# Sequence variants of a nanobody against an EboA domain-containing protein

## Target, site and starting design

The target is an EboA domain-containing protein from the bacterium Algoriphagus, and the chain used here may be only one domain of it.

Target sequence: MYELEALYAALPVMPFSKEMVGRAREGLRTNITSVFDAVALNNPYPSTYFDEDAWNQMVVKAIFMQRPLYKIQNSDQRANLALAGIIIDFAHERWAAGRDVMPELWRFVGPFISEENIQDIRKVVEGGDELEQKAALLACNMSDYPEAKALLKQYPKIEEKIKSGFITWEAIGQEAFERN

The binder is a nanobody, a single antibody domain that contacts its target mainly through three loops, CDR1, CDR2 and CDR3. Both chains are numbered sequentially from their first residue, so the nanobody numbers do not follow an antibody scheme.

Starting binder sequence: QVQLVESGGGLVQAGGSLRLSCAASGRDSFIFDMGWFRQAQGKEREFVATIRWFSDSTYYTNSVKGRFTISRDDATNTVYLQMNSLKPEDTAIYYCAAADIYVSSGTLKPSQVSYWGQGTQVTVSS

Modelled complex:
Amino acid sequence: MYELEALYAALPVMPFSKEMVGRAREGLRTNITSVFDAVALNNPYPSTYFDEDAWNQMVVKAIFMQRPLYKIQNSDQRANLALAGIIIDFAHERWAAGRDVMPELWRFVGPFISEENIQDIRKVVEGGDELEQKAALLACNMSDYPEAKALLKQYPKIEEKIKSGFITWEAIGQEAFERN
Amino acid sequence: QVQLVESGGGLVQAGGSLRLSCAASGRDSFIFDMGWFRQAQGKEREFVATIRWFSDSTYYTNSVKGRFTISRDDATNTVYLQMNSLKPEDTAIYYCAAADIYVSSGTLKPSQVSYWGQGTQVTVSS
Repeated sequence: MYELEALYAALPVMPFSKEMVGRAREGLRTNITSVFDAVALNNPYPSTYFDEDAWNQMVVKAIFMQRPLYKIQNSDQRANLALAGIIIDFAHERWAAGRDVMPELWRFVGPFISEENIQDIRKVVEGGDELEQKAALLACNMSDYPEAKALLKQYPKIEEKIKSGFITWEAIGQEAFERN
Repeated sequence: QVQLVESGGGLVQAGGSLRLSCAASGRDSFIFDMGWFRQAQGKEREFVATIRWFSDSTYYTNSVKGRFTISRDDATNTVYLQMNSLKPEDTAIYYCAAADIYVSSGTLKPSQVSYWGQGTQVTVSS
């Protein structure tokens, strides 16, 4: 166990780093949180070397394992439409089962808010608790879509806190972890 | 290593029912989906049903909708397939399957399955 954690944490500095993708992906198959985290969190290796499929599977698994997503390095730089679609499908499945979604997942949807998914965002803003609302509005702040911008402006106190840096994905993730 | 062990197969007359069980053990992998495939003599293995571990959402191939029900028991890591109104064309080896990758559609191809059981024979006589 300890050797696996040390191995995965060292991936960014090892020789033949790009040849280790298969090993890093194998480490992500675990249900052991410390091994998963060694690859996925505070580690530039996945954002540097994973193809889109490997990246998207890692993020989705982090959501299922309820890991602190703000610790995934370079996630905004790796934002992609396929991942946003997967996350929207996941949210719909959770809601159909009468369950909530973790607030941080909206980070991966924000840049891709559109006519097709804005109502999902509005549902969270209008019906969610305060933490969910902050996350959905922070995602709106990431968006170029006019309706998302308009939605954010309907909440000027939250918008002010987002613009001043008081509401961040790190703050949202830390609050969610502390409440659990 | 995940190990899958099926039970509950057998011989049944058309119109009858069977309940298959699949117990999962040795779970050191995170499983997104569990379910069932079947393989009739001379045919390729085909998807029958899955259940999402995190949401309990269920997915079925069209030929079994309304007749088969997939369910699970979290306490025992067991998946069940209740098969009602059985037809001779349901005759096959039924395989338990588990996926440790996420497939957005909820229906799996054989290449997306991470772990297979050994199979249990279901024979439906006319």

All structures and all binding changes described here are computed predictions, and no measurement has confirmed them.

The site on the target is mostly helical. Its greasy part includes Val60, Phe64, Met65, Ile86 and Phe90. Charged residues surround it: Arg29, Lys61, Arg94 and Arg99 are positive, while Asp89 and Glu93 are negative. A loop containing Thr30, Asn31 and Ile32 lies at one edge.

In the starting model, binder CDR1 pairs backbone to backbone with target Arg29 and Asn31, and binder Phe30 and Phe32 pack on Lys61 and Phe64. In CDR2, binder Arg52 forms a salt bridge with target Glu93, Asp56 forms one with Arg99, and Phe54 covers Phe64, Phe90 and Arg94. In CDR3, binder Asp100 forms a salt bridge with target Arg29, and Tyr102 packs on Val60, Phe64 and Ile86. Each variant below is compared with the parent, the best design up to that point.

## Asp28→Asn

The edit Asp28→Asn, in binder CDR1, gives a variant that is predicted to bind about as well as the parent, which stays unchanged. Asp28 pairs with target Asn31 through backbone hydrogen bonds in both directions, and Asn28 keeps that pairing. The edit removes a negative charge but leaves the modelled contact intact, which probably explains the small effect.

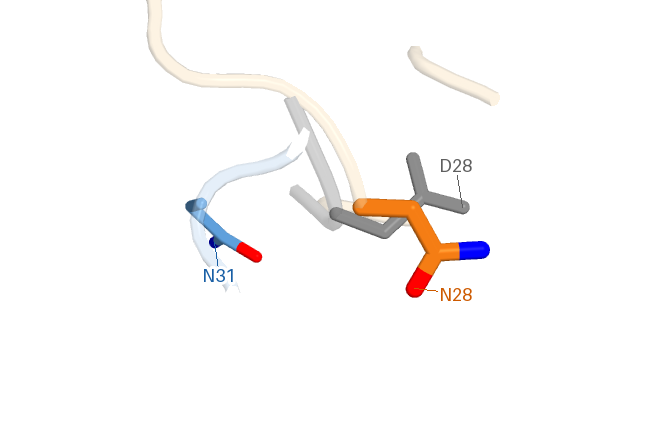
Close-up of Asp28→Asn beside target Asn31, with the old side chain gray, the new one orange and the target residue blue. Throughout, dashed lines are the polar contacts of just the one model drawn; some don't hold up in repeat predictions, and the text doesn't count them.

## Phe54→Leu with Tyr115→Ile

Phe54→Leu in CDR2 and Tyr115→Ile in CDR3 together give a variant that is predicted to bind worse, so the parent is kept. Phe54 packs on target Phe64, Phe90 and Arg94, and its backbone hydrogen-bonds to Arg94 and Arg99. Leu54 still packs on the two phenylalanines but loses both contacts with Arg94. Tyr115 hydrogen-bonds to target Arg29, whereas Ile115 makes no lasting contact, as expected of a side chain that cannot hydrogen-bond. The pair does not show which loss matters more.

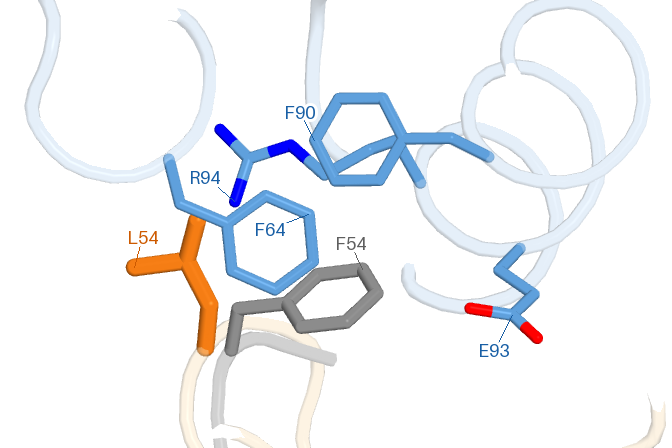
Close-up of Phe54→Leu with target Phe64, Phe90, Glu93 and Arg94.

## Arg52→Pro

With Arg52→Pro in CDR2, the variant is predicted to bind much worse than the parent, which remains in place. Arg52 packs on target Glu93 and forms a salt bridge with it. Proline has no charge to offer Glu93, a likely part of the cost. The model finds no reliable placement for this variant, so its own contacts cannot be read.

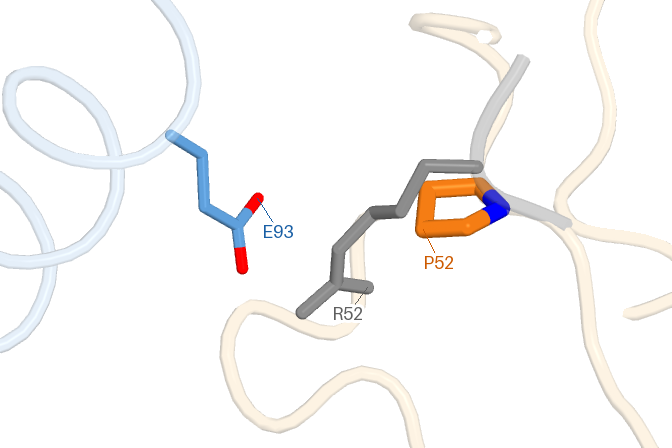
Close-up of Arg52→Pro near target Glu93, with the variant laid onto the parent's pose.

## Phe54→Met with Ser104→Asn

Phe54→Met in CDR2 and Ser104→Asn in CDR3 make a variant that is predicted to bind worse, and the parent stands. Met54 packs only on target Phe64, losing Phe90 and Arg94, and its backbone keeps the hydrogen bond to Arg94 but not the one to Arg99. Ser104 sits lightly near target Ile86 and Asp89, while Asn104 packs on Ile86. That small gain may not make up for the contacts lost at position 54, although the two edits are not tested apart.

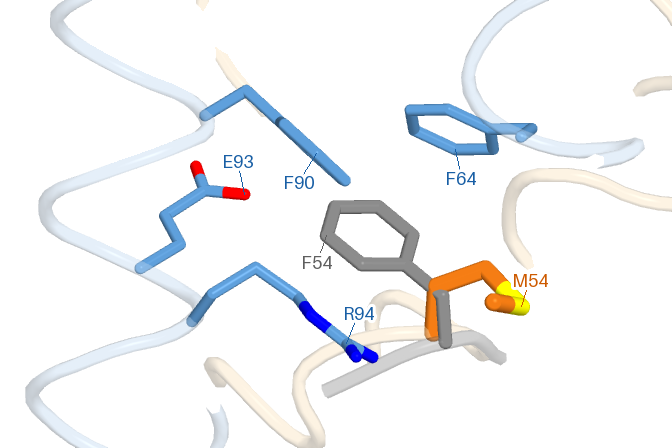
Close-up of Phe54→Met with target Phe64, Phe90, Glu93 and Arg94.

## Tyr102→Val

Tyr102→Val, a single edit in CDR3, yields a variant that is predicted to bind much worse; the parent does not change. Tyr102 packs on target Val60, Phe64 and Ile86, and its backbone hydrogen-bonds to Gln57. Valine is greasy but smaller and has no aromatic ring, so it probably covers this patch less well. No trustworthy pose emerges to show what Val102 does instead.

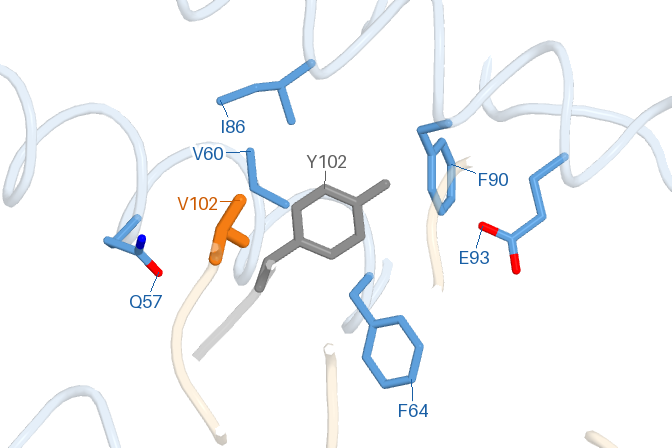
Close-up of Tyr102→Val with target Gln57, Val60, Phe64, Ile86, Phe90 and Glu93.

## Tyr59→Phe with Tyr102→Asn

Tyr59→Phe in CDR2 and Tyr102→Asn in CDR3 combine in a variant that is predicted to bind much worse than the unchanged parent. Tyr59 hydrogen-bonds to target Glu93, and phenylalanine lacks the hydroxyl group to do so. Asn102 replaces a large aromatic side chain with a small polar one over the greasy patch. Either change could hurt, and the model gives no dependable contacts with which to separate them.

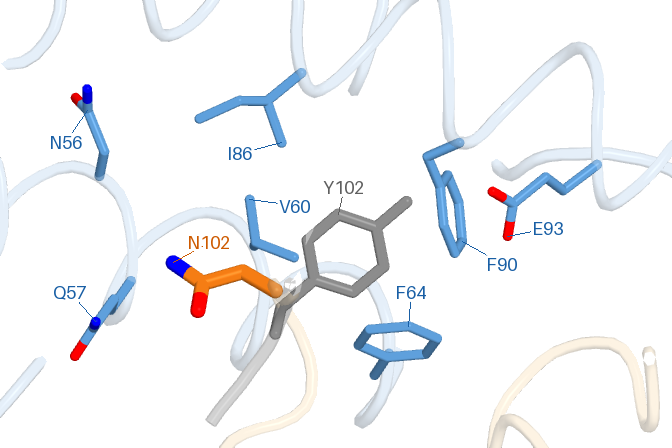
Close-up of Tyr102→Asn with target Asn56, Gln57, Val60, Phe64, Ile86, Phe90 and Glu93.

## Ser55→Phe with Tyr102→Leu

Ser55→Phe in CDR2 and Tyr102→Leu in CDR3 lead to a variant that is predicted to bind much worse, leaving the parent as it was. Ser55 lies close to target Glu93, Ala97 and Arg99 without a firm contact, and Phe55 puts a much larger group there. Leu102 is greasy but lacks tyrosine's ring and hydroxyl. The binding pose is unreliable, so the share of each edit is unknown.

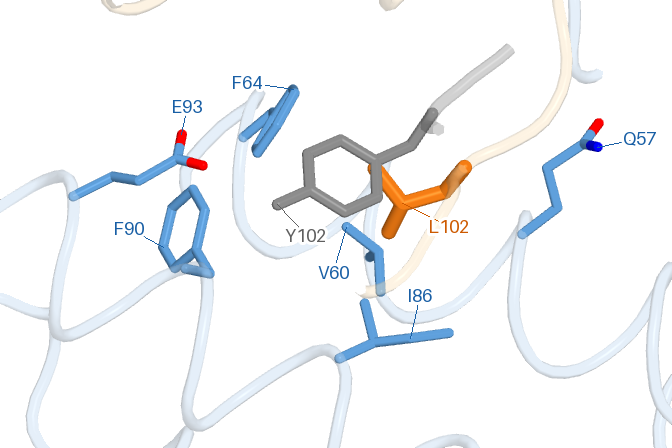
Close-up of Tyr102→Leu with target Gln57, Val60, Phe64, Ile86, Phe90 and Glu93.

## Ser57→Asn with Tyr102→Gly

The variant with Ser57→Asn in CDR2 and Tyr102→Gly in CDR3 is predicted to bind much worse, and the parent carries on. Ser57 has only a slight contact with target Glu93. Gly102 has no side chain to cover Val60, Phe64 and Ile86, which may account for much of the loss. The effect of Asn57 is not isolated, and the predicted pose is too uncertain to help.

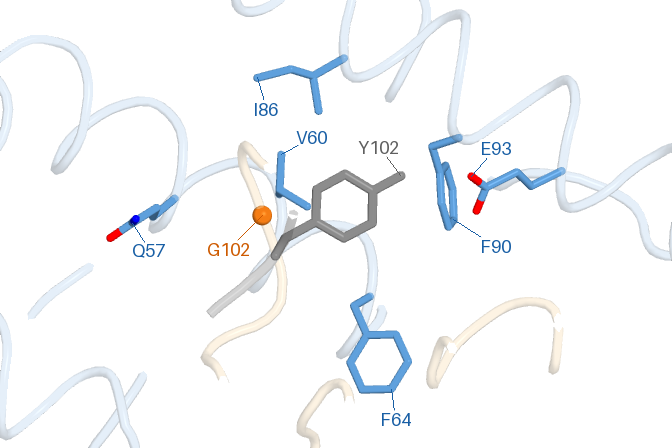
Close-up of Tyr102→Gly with target Gln57, Val60, Phe64, Ile86, Phe90 and Glu93.

## Tyr102→His with Ser104→Asp

Tyr102→His and Ser104→Asp, both in CDR3, produce a variant that is predicted to bind much worse than the parent, which is retained. Histidine is aromatic but smaller and more polar than tyrosine. Asp104 adds a negative charge in a region where Ser104 sits near target Asp89, so repulsion may contribute. Without a credible pose, the two effects cannot be told apart.

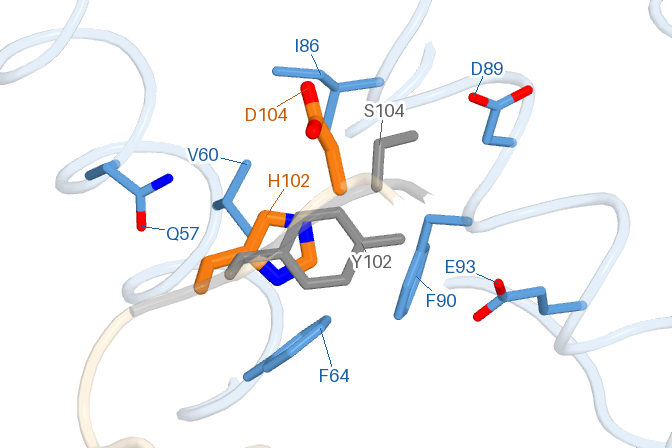
Close-up of Tyr102→His and Ser104→Asp with target Gln57, Val60, Phe64, Ile86, Asp89, Phe90 and Glu93, with the variant laid onto the parent's pose.

## Tyr102→Arg

Tyr102→Arg on its own gives a variant that is predicted to bind much worse; the parent is still the reference. Arginine is long, but it brings a positive charge and no aromatic ring to a patch formed by target Val60, Phe64 and Ile86. That poor match is a plausible reason, though the model does not place the variant with any certainty.

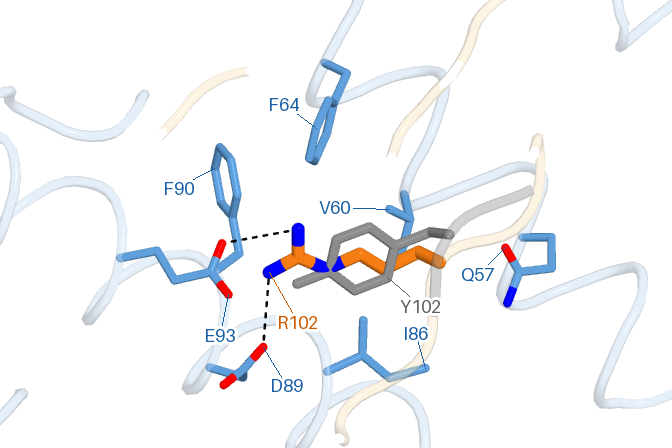
Close-up of Tyr102→Arg with target Gln57, Val60, Phe64, Ile86, Asp89, Phe90 and Glu93.

## Phe54→Asn with Ser104→Arg

Phe54→Asn in CDR2 and Ser104→Arg in CDR3 give a variant that is predicted to bind better, and it becomes the new parent. Asn54 still packs on target Phe64 and Phe90 and keeps both backbone hydrogen bonds, to Arg94 and Arg99, losing only the packing on Arg94. Arg104 gains much more than Ser104 had: a salt bridge with target Asp89, a hydrogen bond to the backbone of Gly85, and packing on Gly85 and Ile86.

Elsewhere, binder Ser55 now packs on target Glu93, Tyr115 loses its hydrogen bond to Arg29, and framework residue Arg72 comes close to Arg99, which has the same charge. The opposite charges of Arg104 and Asp89 offer a likely reason for the gain, but the edits arrive together and neither can be given sole credit.

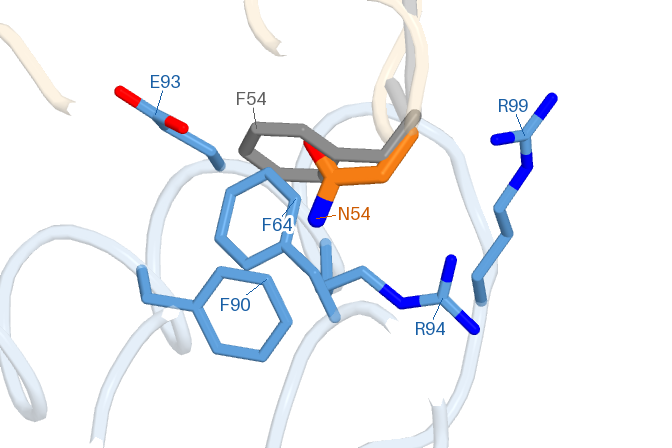
Close-up of Phe54→Asn with target Phe64, Phe90, Glu93, Arg94 and Arg99.

## Phe30→Leu

Phe30→Leu in CDR1, made on the Asn54 and Arg104 parent, leaves predicted binding about the same, and that parent is kept. Leu30 preserves the backbone pairing with target Arg29 and the packing on Lys61 and Met65, but no longer packs on Phe64. Small gains appear nearby: binder Phe32 packs on Val60, Ser55 packs on Arg94, and the backbone of Asp100 hydrogen-bonds to Lys61. These may offset the lost packing.

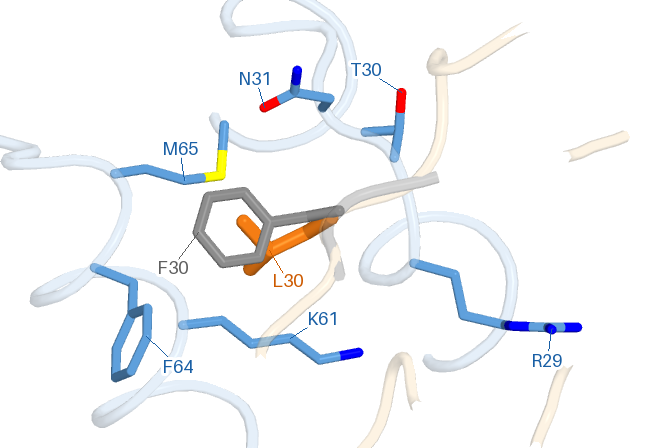
Close-up of Phe30→Leu with target Arg29, Thr30, Asn31, Lys61, Phe64 and Met65.

## Ser55→Leu

Ser55→Leu in CDR2 is predicted to make no clear difference to binding, so the parent is not replaced. Ser55 packs on target Glu93, and the larger Leu55 packs on Phe90, Glu93 and Arg94. Meanwhile, neighbouring Asn54 loses its packing on Phe64 and Phe90 and its backbone hydrogen bond to Arg94, while Tyr115 regains its hydrogen bond to Arg29. The new greasy contacts seem to be paid for by those lost next door.

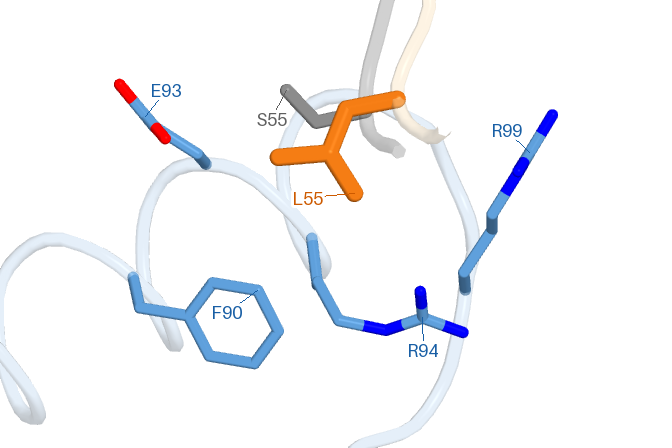
Close-up of Ser55→Leu with target Phe90, Glu93, Arg94 and Arg99.

## Ser29→His with Phe30→Ile

Ser29→His and Phe30→Ile, adjacent edits in CDR1, form a variant that is predicted to bind better and is carried forward as the parent. Ser29 only grazes target Arg29, Thr30 and Asn31, whereas His29 packs on Arg29. Ile30 keeps the backbone pairing with Arg29 and the packing on Lys61, Phe64 and Met65, and adds Thr30, Asn31 and Phe36.

Binder Phe32 also packs on Val60, the backbone of Asp100 hydrogen-bonds to Lys61, and Tyr115 hydrogen-bonds to Arg29, while Tyr102 stops packing on Phe64. The wider contact of the greasy Ile30 may help, but the pair leaves its share unresolved.

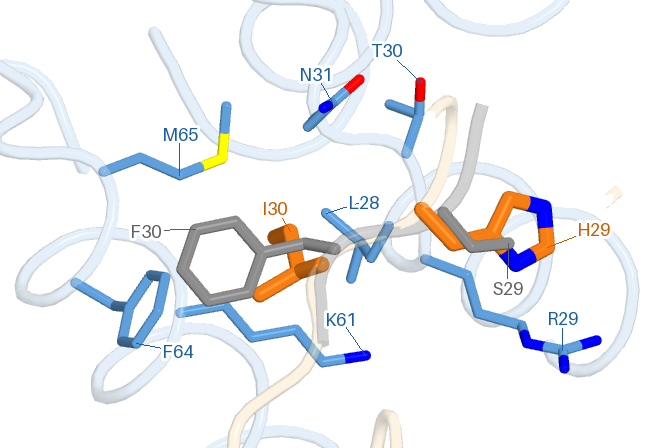
Close-up of Ser29→His and Phe30→Ile with target Leu28, Arg29, Thr30, Asn31, Lys61, Phe64 and Met65.

## Asp28→Asn in the His29 and Ile30 parent

Asp28→Asn, now made beside His29 and Ile30, is again predicted to bind about as well as the parent, which is kept. Both residues pair with target Asn31 backbone to backbone and make a backbone hydrogen bond to Thr30. Binder Tyr102 gains a hydrogen bond to Glu93, with no clear benefit predicted. As before, the contacts at position 28 do not depend on the side chain's charge.

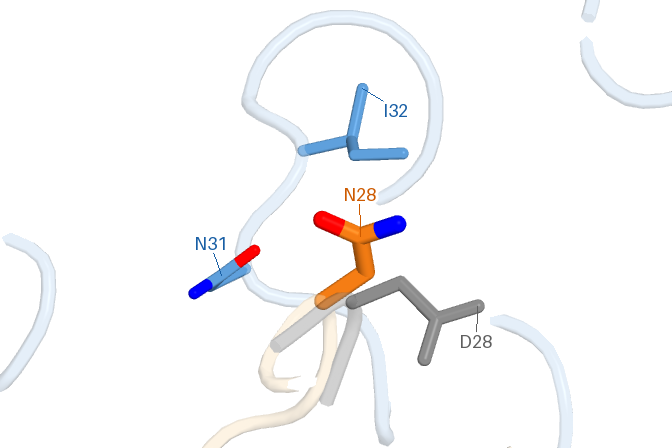
Close-up of Asp28→Asn with target Asn31 and Ile32.

## His29→Ser with Tyr115→Glu

His29→Ser in CDR1 and Tyr115→Glu in CDR3 give a variant that is predicted to bind much like the parent, so nothing is carried forward. Ser29 loses the packing on target Arg29. Glu115 lies near Arg29 but forms no salt bridge, despite its opposite charge, and the hydrogen bond made by Tyr115 is gone. In compensation, perhaps, Ile30 packs on Arg29, Asn54 hydrogen-bonds to Arg94, and Tyr102 hydrogen-bonds to Glu93.

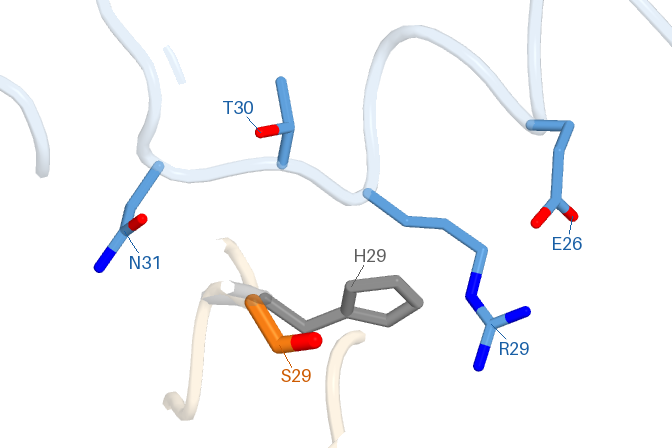
Close-up of His29→Ser with target Glu26, Arg29, Thr30 and Asn31.

## Ile101→Thr with Tyr102→Thr

Ile101→Thr and Tyr102→Thr, neighbours in CDR3, result in a variant that is predicted to bind much worse, and the parent holds. Ile101 has only a light contact with target Gln57. Tyr102 packs on Val60 and Ile86, and its backbone hydrogen-bonds to Gln57. Threonine has a hydroxyl group but no ring, so it probably covers the patch poorly. The model settles on no reliable pose, and the part played by Thr101 stays open.

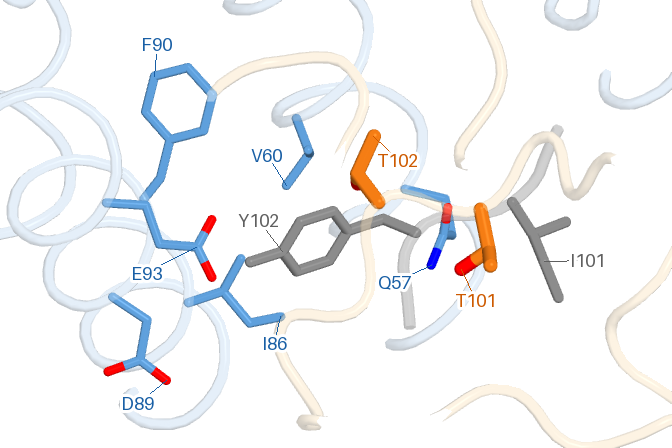
Close-up of Ile101→Thr and Tyr102→Thr with target Gln57, Val60, Ile86, Asp89, Phe90 and Glu93, with the variant laid onto the parent's pose.

## Trp53→Phe

Trp53→Phe in CDR2 gives a variant that is predicted to bind better, and it replaces the parent. Trp53 only skims target Arg99, while the backbone of Phe53 hydrogen-bonds to it. The side chain of neighbouring Asn54 gains hydrogen bonds to Glu93 and to the backbone of Phe90, and Asp28 packs on Ile32.

There are losses too: the backbone hydrogen bond from Arg27 to Asn31, the packing of Phe32 on Val60, and that of Asn54 on Phe64. Phenylalanine is smaller than tryptophan, which may let CDR2 sit more favorably, but the contacts alone do not prove this.

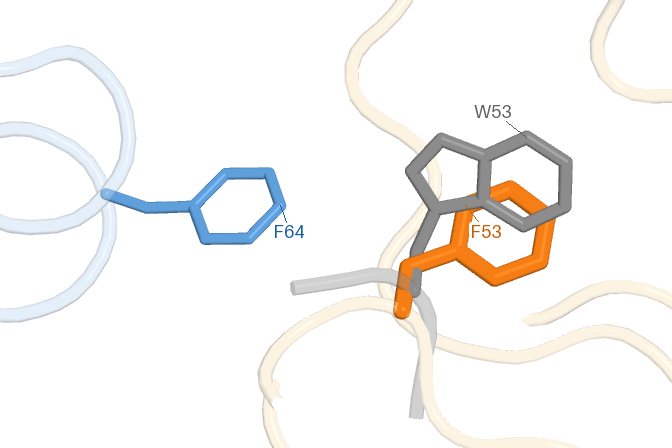
Close-up of Trp53→Phe with target Phe64.

## The best design

The best design is this Phe53 variant. It differs from the starting binder by Ser29→His, Phe30→Ile, Trp53→Phe, Phe54→Asn and Ser104→Arg, and is predicted to bind much better than that binder.

Best binder sequence: QVQLVESGGGLVQAGGSLRLSCAASGRDHIIFDMGWFRQAQGKEREFVATIRFNSDSTYYTNSVKGRFTISRDDATNTVYLQMNSLKPEDTAIYYCAAADIYVRSGTLKPSQVSYWGQGTQVTVSS

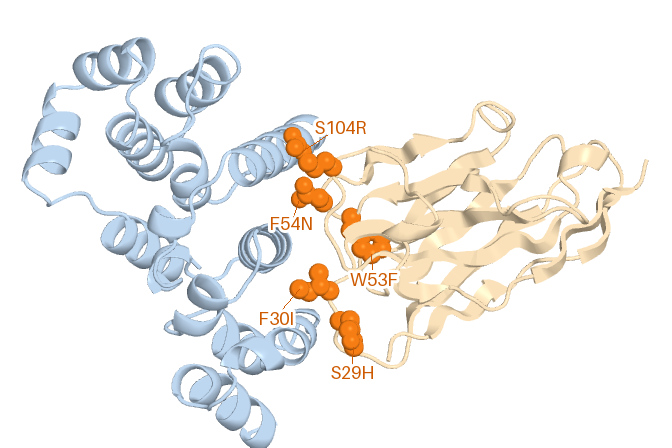
The whole complex, with the target pale blue, the binder pale orange and the side chains that differ from the starting design shown as orange spheres.

## What this target wants from a binder

The predictions favor, above all, keeping Tyr102 in CDR3. Val, Asn, Leu, Gly, His, Arg and Thr are all predicted to be much worse there, and the Val and Arg variants show this without a second edit. None combines a large aromatic ring with a hydroxyl group. In the best model, Tyr102 uses both features, packing on target Val60, Ile86 and Phe90 and hydrogen-bonding to Glu93.

Charge matching also appears to matter. Arg52 faces target Glu93, and proline is strongly disfavored there, though no other replacement is tried. Arg104 faces Asp89 and is part of a predicted improvement, while Asn and Asp at that position appear only in poorer pairs. Asp56 and Asp100 form salt bridges with Arg99 and Arg29; neither is varied, so keeping them is a cautious choice rather than a tested one.

In CDR2, the predictions favor Phe over Trp at position 53. At position 54 they lean towards a small polar Asn, which bonds with Phe90, Glu93, Arg94 and Arg99 in the best model. Leu and Met fare worse there, but always alongside another edit. In CDR1, a greasy residue suits position 30: Leu matches Phe, and Ile belongs to a better pair. The value of His29 is uncertain, since returning to Ser, together with Glu115, costs nothing clear.

Some positions are tolerant. Asp and Asn are equivalent at 28 in both parents tested, and Ser55 can become Leu without clear effect. Position 115 is unsettled, because Ile and Glu there are tried only in pairs. The main things to avoid are losing the tyrosine at 102, giving up the positive charge at 52, and placing a negative charge near target Asp89, this last point being an inference from a single paired variant.